A phenylalanine on a loop marked the binding site of this target, an M67 family metallopeptidase from a Planctomycetota bacterium. A 64-residue minibinder was modelled against it. All structures were computed, and the effect of each change was inferred from the predicted interface, without measurement.

Target sequence: MLEVARSIYEEMVAHAERAYPDECCGVMVGRLLGETNRVERIFEAANVAEVRRRDRFEMDPGGILVADGWARANGMDVVGFYHSHPDHPPVPSATDNERARPGFHDGYSFLILSIQKGKHAGGRSWTLSGDRLADEPLQIVAGR

Starting binder: MENMTLEQLEILYENILFIFKKKERSYKKNKKKMSREEKQKVSRDLMLKSAFLKVLMIEIKKKQ

Here is the predicted structure of the unmutated complex.
């Protein structure tokens, strides 16, 4: 399950709306609490894809190192990643499944934000189950 | 890294790549027997090494 404060969820939505019509991406940092990944902070990452940014992204690997360094300094962990789907539903593409399939993405949450005509249209969280991303509960919590 | 020679970066890259590949194979073989927490710890280490290898390759290409 992915748990995120509304203010943090809105940060990711704002990033996705600014990047529209391109896909955006970023890193979620927080705490592993049993079966729950709780987001405490996000780090926007550059989408460094050279072509077709409307339907693909490539996360700047330096962004992952920055997020992990902050997480370690604060007693936390990377708990997952987010990216946006401009004008498409918040459901994994074949490419999204391929990116998650390398054998070291177990236990991460993959949040996908749908941005329709430049506006947030929904979000869903996914986790690796075997070779595919499976739906997981997303809980957006009020004020902390 | 901006102070490392091309040869130093290549040696570091190959050393980290060797460790990464060995750990990745071991994880793939053993992960069915691991708890969720254990899998997440190994996955985070492998993810970090993967990101570091990509940064090293970017730096190597700059010096070529």
């Amino acid at each position: 399950m992915l748990e995120v404060a509304r203010s943090i969820y809105e940060e990711m939505v704002a990033h996705a709306e600014r990047a529209y019509p391109d896909e955006c991406c970023g890193v979620m940092v927080g705490r592993l609490l049993g079966e729950t990944n709780r987001v405490e902070r996000i780090f926007e990452a550059a989408n460094v894809a050279e072509v077709r940014r409307r339907d693909r992204f490539e996360m700047d690997p330096g962004g992952i190192l920055v997020a992990d360094g902050w997480a370690r300094a604060n007693g936390m962990d990377v708990v997952g990643f987010y990216h946006s789907h401009p004008d498409h539903p918040p459901v994994p593409s074949a490419t999204d499944n391929e990116r998650a399939r390398p054998g070291f993405h177990d236990g991460y949450s993959f949040l996908i934000l749908s941005i329709q005509k430049g506006k947030h249209a929904g979000g869903r969280s996914w986790t690796l189950s075997g070779d595919r991303l499976a739906d997981e509960p997303l809980q957006i919590v009020a004020g902390r | 890294m901006e102070n490392m020679t091309l040869e130093q970066l290549e040696i570091l890259y190959e050393n980290i790549l060797f460790i990464f590949k060995k750990k990745e194979r071991s994880y793939k073989k053993n992960k069915k027997k691991m708890s969720r927490e254990e899998k997440q710890k190994v996955s985070r280490d492998l993810m970090l090494k993967s990101a570091f290898l990509k940064v090293l390759m970017i730096e190597i290409k700059k010096k070529q």

The binder's first helix met the target loop bearing Phe104 and Asp106. Its second ran past Phe104, across the target's nonpolar Ile64, Val78, Phe81 and Tyr108, and on to Leu65 and Pro61. Each variant changed binder residues in the template, the best design so far, which was initially the starting binder.

Carrying Leu46 to Phe and Phe52 to Tyr, the binder was predicted to bind less well than the template. The ring at 46 reached target Gly103 as well as Phe104, but binder Tyr27 and Met47 lost their packing on Phe104, suggesting crowding. Tyr52 gave up a faint contact with target Leu65.

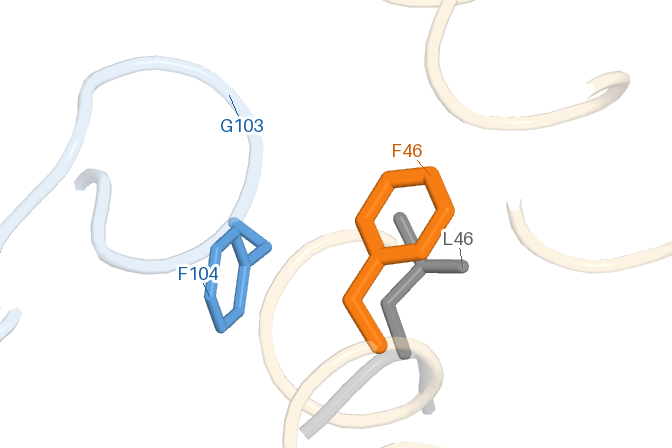
Leu46 to Phe beside target Gly103 and Phe104, with the old side chain gray, the new one orange and target residues blue. Throughout, dashed lines are the polar contacts of just the one model drawn; the text counts only contacts that most of the models share.

The variant with Glu24 to Arg and Leu46 to Glu was computed to be a worse binder than the template. No reliable pose emerged. Both original residues had bordered target Phe104, and replacing a packed leucine with a carboxylate may have been costly beside that ring.

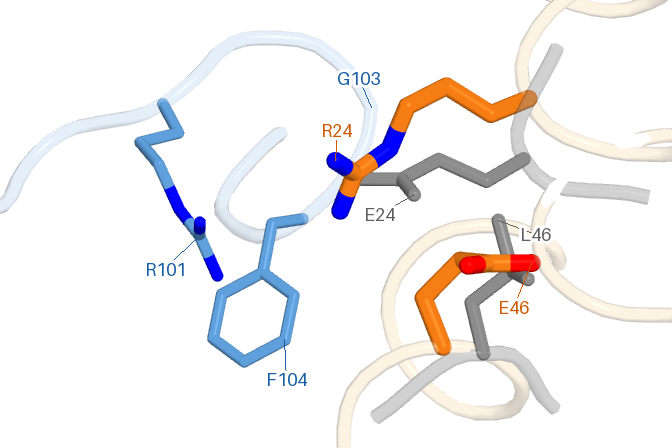
Leu46 to Glu and Glu24 to Arg near target Arg101, Gly103 and Phe104.

With Leu48 to Phe and Phe52 to Leu, the modelled association was stronger, and this variant became the template. Phe48 kept the contact with target Asp68 and added Leu65, against which Leu52 also packed where Phe52 had only grazed it. The exchange apparently covered this nonpolar side chain better.

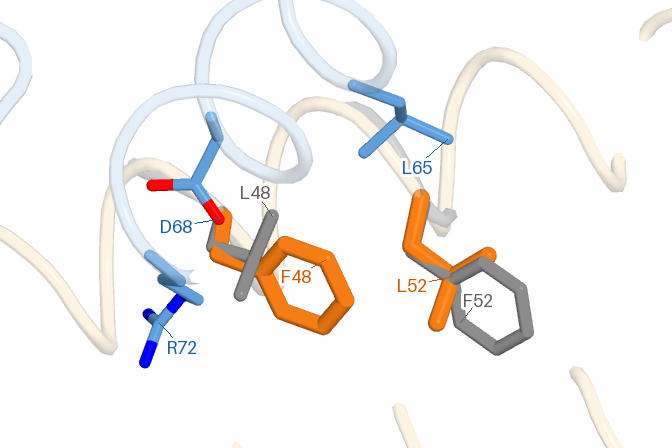
Leu48 to Phe and Phe52 to Leu with target Leu65, Asp68 and Arg72.

Following Arg36 to Lys and Ser43 to Val, predicted binding was enhanced, and both changes were carried forward. Lys36 kept a hydrogen bond to the target's Gly34 backbone but lost the Glu35 salt bridge. Val43 traded serine's hydrogen bond to the target's Phe104 backbone for packing on Phe104 and Tyr108, a plausible advantage between aromatic rings.

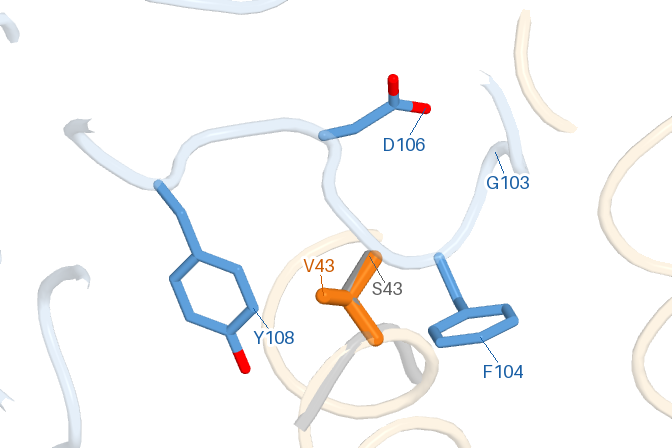
Ser43 to Val among target Gly103, Phe104, Asp106 and Tyr108.

Versus the template, the variant with Lys32 to His and Ser50 to Asp was predicted to be the weaker binder. Position 32 made no lasting contact in either form, and Asp50 lay against target Phe104 as serine had. Binder Glu24 even gained a salt bridge to target Arg101, so the contacts left the decline unexplained.

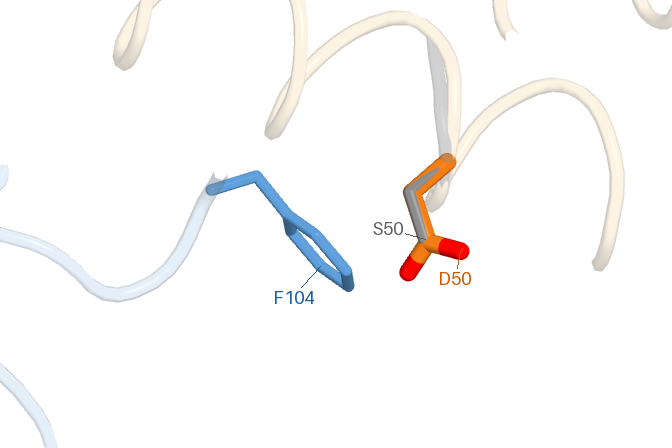
Ser50 to Asp beside target Phe104.

Carrying Glu24 to Trp and Tyr27 to Arg, the binder was greatly impaired in predicted binding. It had no dependable pose. Tyr27 had rested on target Gly103 and Asp106 and hydrogen-bonded to the latter. A flexible arginine may have replaced that ring poorly, or tryptophan may have crowded target Phe104, which Glu24 had touched.

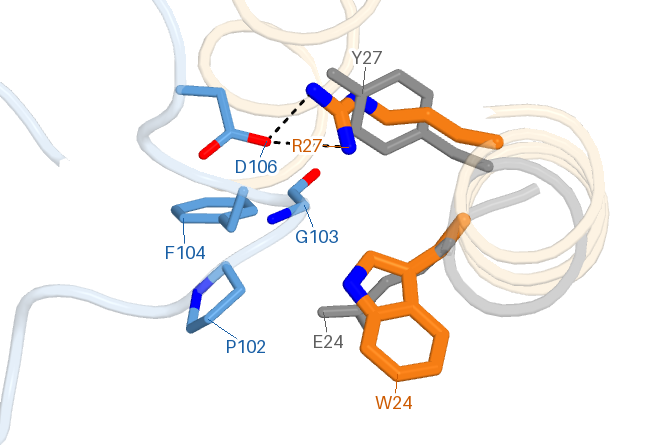
Tyr27 to Arg and Glu24 to Trp at target Pro102, Gly103, Phe104 and Asp106.

The variant with Gln40 to Arg and Leu52 to Thr was computed to be about as good a binder as the template, which was retained. Arg40 still packed on target Leu32 and added hydrogen bonds to Asn37 and the Val78 backbone, without net benefit to the variant. Thr52 only brushed target Leu65, as Leu52 did in this template.

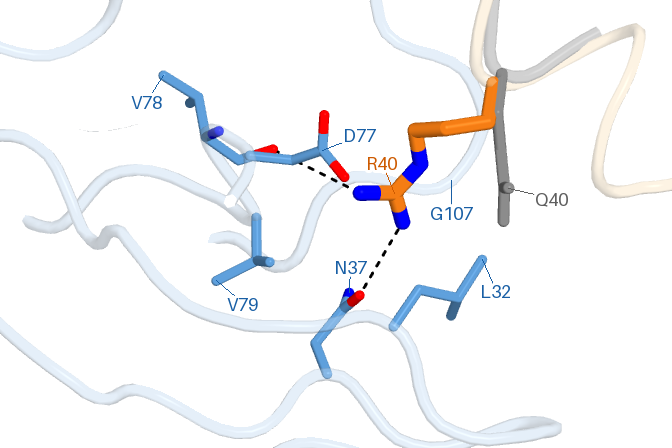
Gln40 to Arg near target Leu32, Asn37, Asp77 and Val78.

With Met47 to Leu and Ser50 to Asp, the modelled association was stronger, giving a new template. Met47 had touched target Asp68, Val78 and Tyr108, whereas Leu47 settled against the wholly nonpolar Ile64, Val78 and Phe81. Asp50 stayed on target Phe104, and binder Glu24 again paired with target Arg101. Since Asp50 had also appeared in a weaker variant, leucine was the likelier source of the gain.

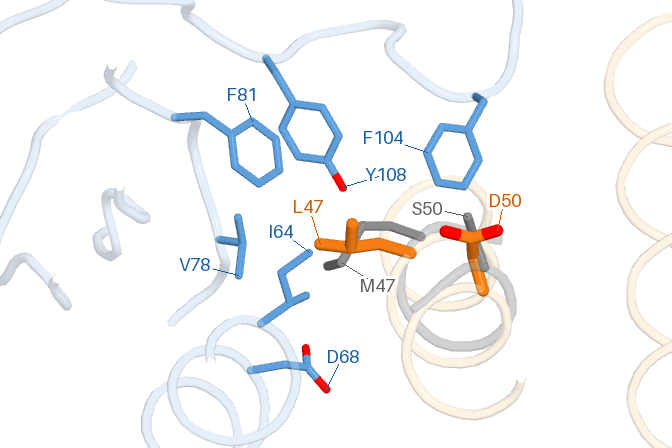
Met47 to Leu and Ser50 to Asp with target Ile64, Val78, Phe81 and Phe104.

Following Glu24 to Asp and Gln40 to Glu, predicted binding was sharply reduced. The binder could not be placed with confidence. Shortening residue 24 may have broken its salt bridge to target Arg101, while the new charge at 40, a position packed on target Leu32, may have been repelled by nearby target Asp77.

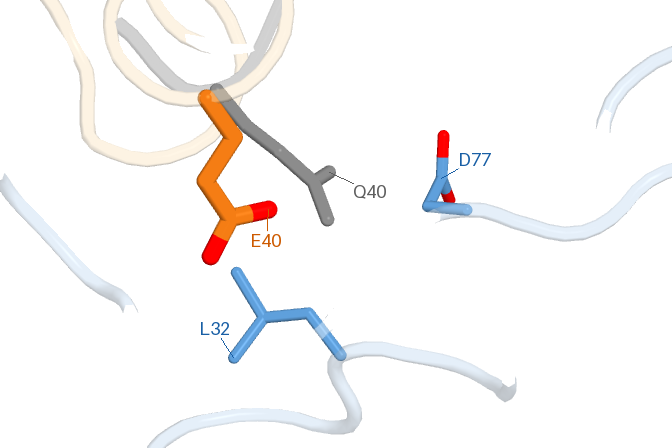
Gln40 to Glu, superimposed on the template's pose, near target Leu32 and Asp77.

Versus the template, the variant with Glu38 to Gln and Phe48 to Ala was predicted to bind more weakly. Residue 38 had no stable contact before or after. Ala48 merely skimmed target Leu65, Asp68 and Arg72, so the loss of the ring's packing on Leu65 was the more probable cause.

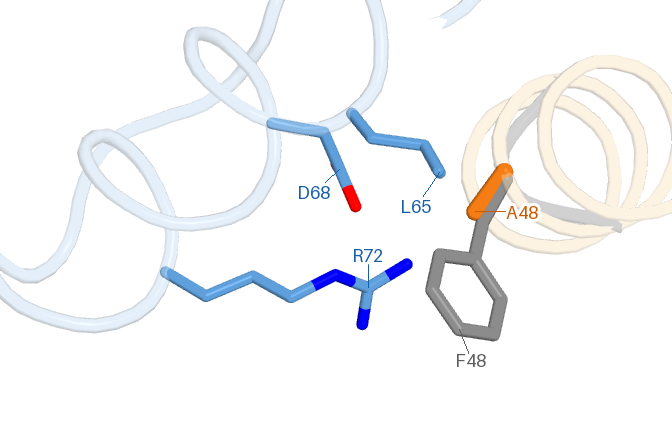
Phe48 to Ala facing target Leu65, Asp68 and Arg72.

Carrying Leu46 to Glu and Leu47 to Phe, the binder was severely impaired in computed binding. Its pose was uncertain. Glutamate again replaced a leucine on target Phe104, and phenylalanine may have been too bulky for the space among target Ile64, Val78 and Phe81.

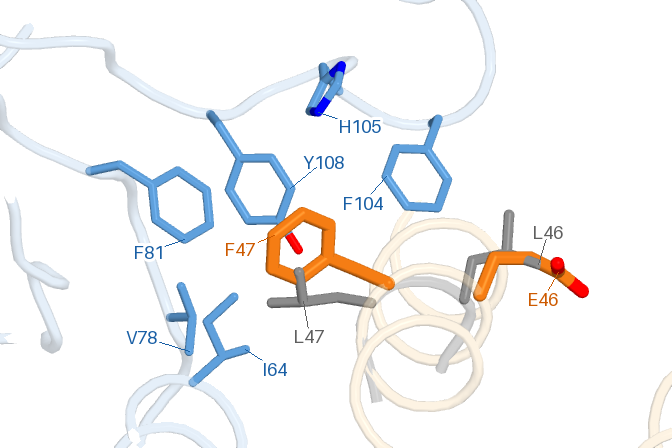
Leu47 to Phe and Leu46 to Glu with target Ile64, Val78, Phe81 and Phe104.

The variant with Arg44 to Ala and Asp45 to Glu was predicted to be a worse binder than the template. Residue 45 stayed in marginal contact with target Arg72. Alanine removed the repulsion between Arg44 and that arginine, but also the packing and the salt bridge to target Asp77, which seemingly counted for more.

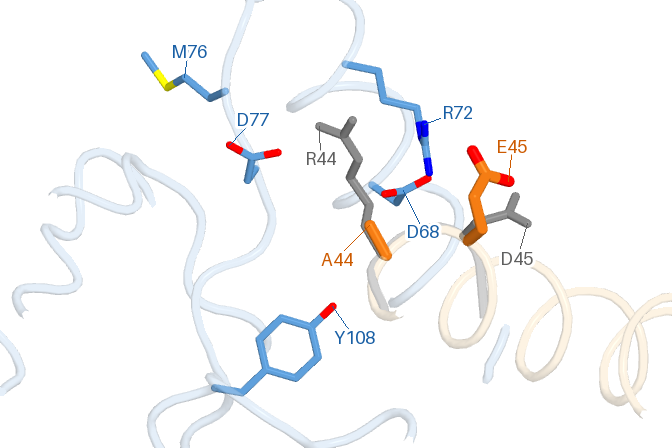
Arg44 to Ala and Asp45 to Glu near target Asp68, Arg72 and Asp77.

With Leu46 to Ile and Lys54 to Glu, the modelled association was far weaker. The new residues still packed on target Phe104 and Pro61, respectively, and binder Lys28 lost its contact with target Gly103. This hardly explained so large a drop, though altered branching or reversed charge could have contributed.

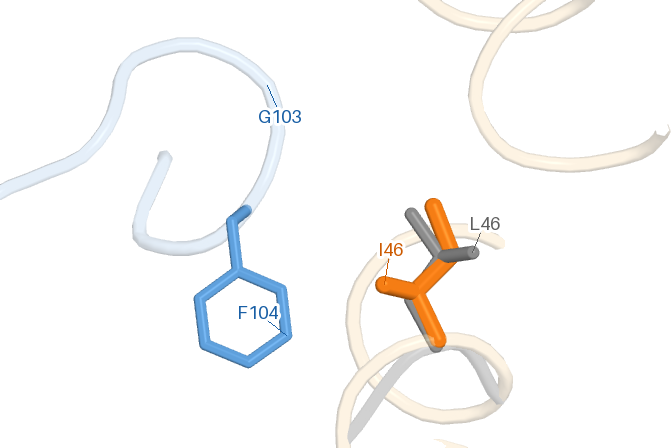
Leu46 to Ile beside target Gly103 and Phe104.

Following Val43 to His and Leu52 to Trp, predicted binding was reduced. His43 exchanged valine's packing on target Tyr108 for hydrogen bonds with Asp106 and Tyr108, both involving backbone atoms. Trp52 packed on target Leu65, but binder Val55 lost its contact there. The new contacts apparently did not repay the lost nonpolar ones.

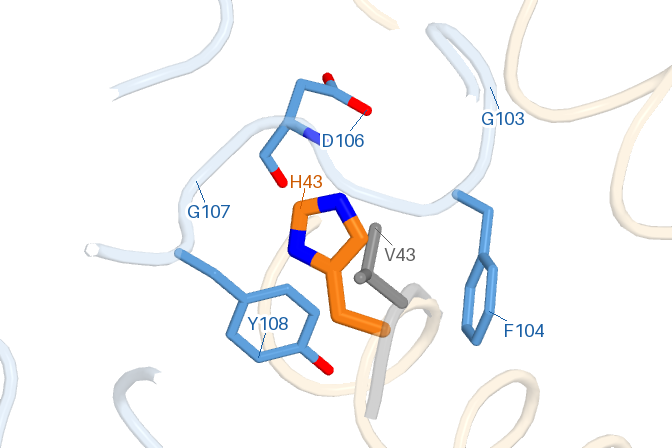
Val43 to His among target Phe104, Asp106, Gly107 and Tyr108.

Versus the template, the variant with Glu24 to Asp and Arg44 to Tyr was expected to be the weaker binder. The shorter Asp24 scarcely reached target Arg101, and Tyr44 packed on target Asp77 and Tyr108 with no charge to offer. Both positions thus lost their salt bridges, a likely reason for the decline.

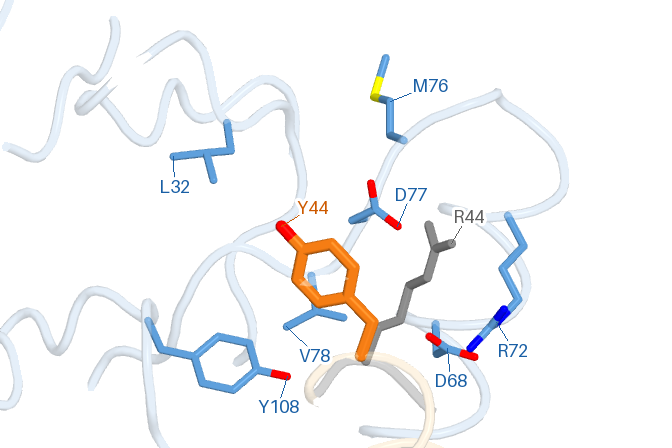
Arg44 to Tyr near target Arg72, Asp77 and Tyr108.

Carrying Asp50 to Tyr and Leu52 to Phe, the binder was much impaired in predicted binding. Tyr50 remained on target Phe104 and Phe52 packed more fully on target Leu65. However, binder Glu24 lost its salt bridge to target Arg101, and binder Arg44 its packing on target Asp77, so the larger rings may have shifted the fit.

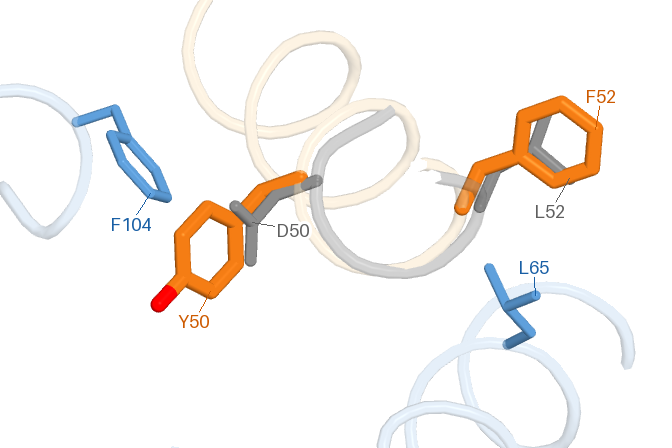
Asp50 to Tyr and Leu52 to Phe with target Leu65 and Phe104.

The variant with Glu24 to Ala and Phe48 to Val was computed to bind about as well as the template, which was kept. Ala24 gave up the salt bridge to target Arg101, and Val48 packed on target Asp68 instead of Leu65. Binder Arg44 gained a bridge to Asp68 and binder Val43 regained target Phe104, perhaps in compensation. Neither Glu24 nor the ring at 48 appeared indispensable.

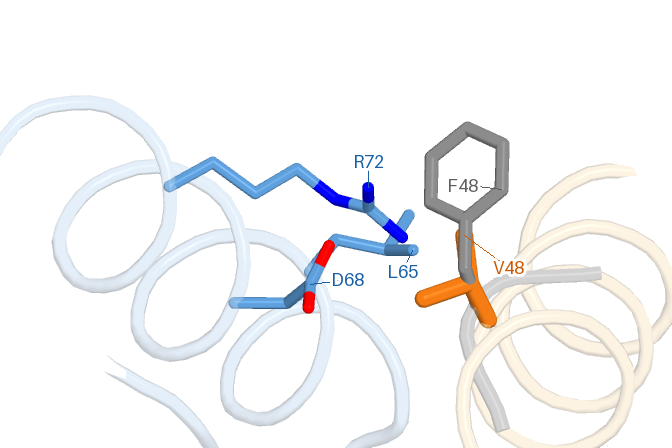
Phe48 to Val facing target Leu65, Asp68 and Arg72.

The best design combined Lys36, Val43, Leu47, Phe48, Asp50 and Leu52. Its modelled interface was confident, and its predicted binding far exceeded that of the starting binder.

Final binder: MENMTLEQLEILYENILFIFKKKERSYKKNKKKMSKEEKQKVVRDLLFKDALLKVLMIEIKKKQ

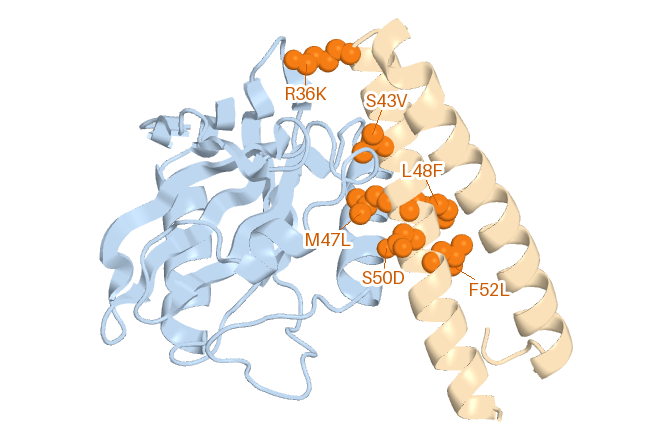
The final complex, with the target pale blue, the binder pale orange and the changed side chains as orange spheres.

The predictions favored a closely fitted nonpolar core, although paired changes make each single preference an inference. In the binder, that meant leucine at 47 against target Ile64, Val78 and Phe81, valine at 43 against target Tyr108, and Phe20 and Leu46 on target Phe104. Every variant that replaced Leu46 fared worse. Toward target Leu65 and Pro61, the favored design retained Ala51, Lys54 and Val55, with phenylalanine or possibly valine at 48 and leucine or possibly threonine at 52.

Around this core, the predictions favored binder Tyr27 and Lys31 facing target Asp106, Arg44 facing target Asp77, Lys36 near target Glu35, and glutamine or arginine at 40 over target Leu32. They argued against glutamate at binder positions 40, 46 and 54, alanine at 44 and 48, and the aromatic rings tried at 43, 44, 46, 47, 50 and 52. Extra hydrogen bonds or bulk alone did not assure better predicted binding.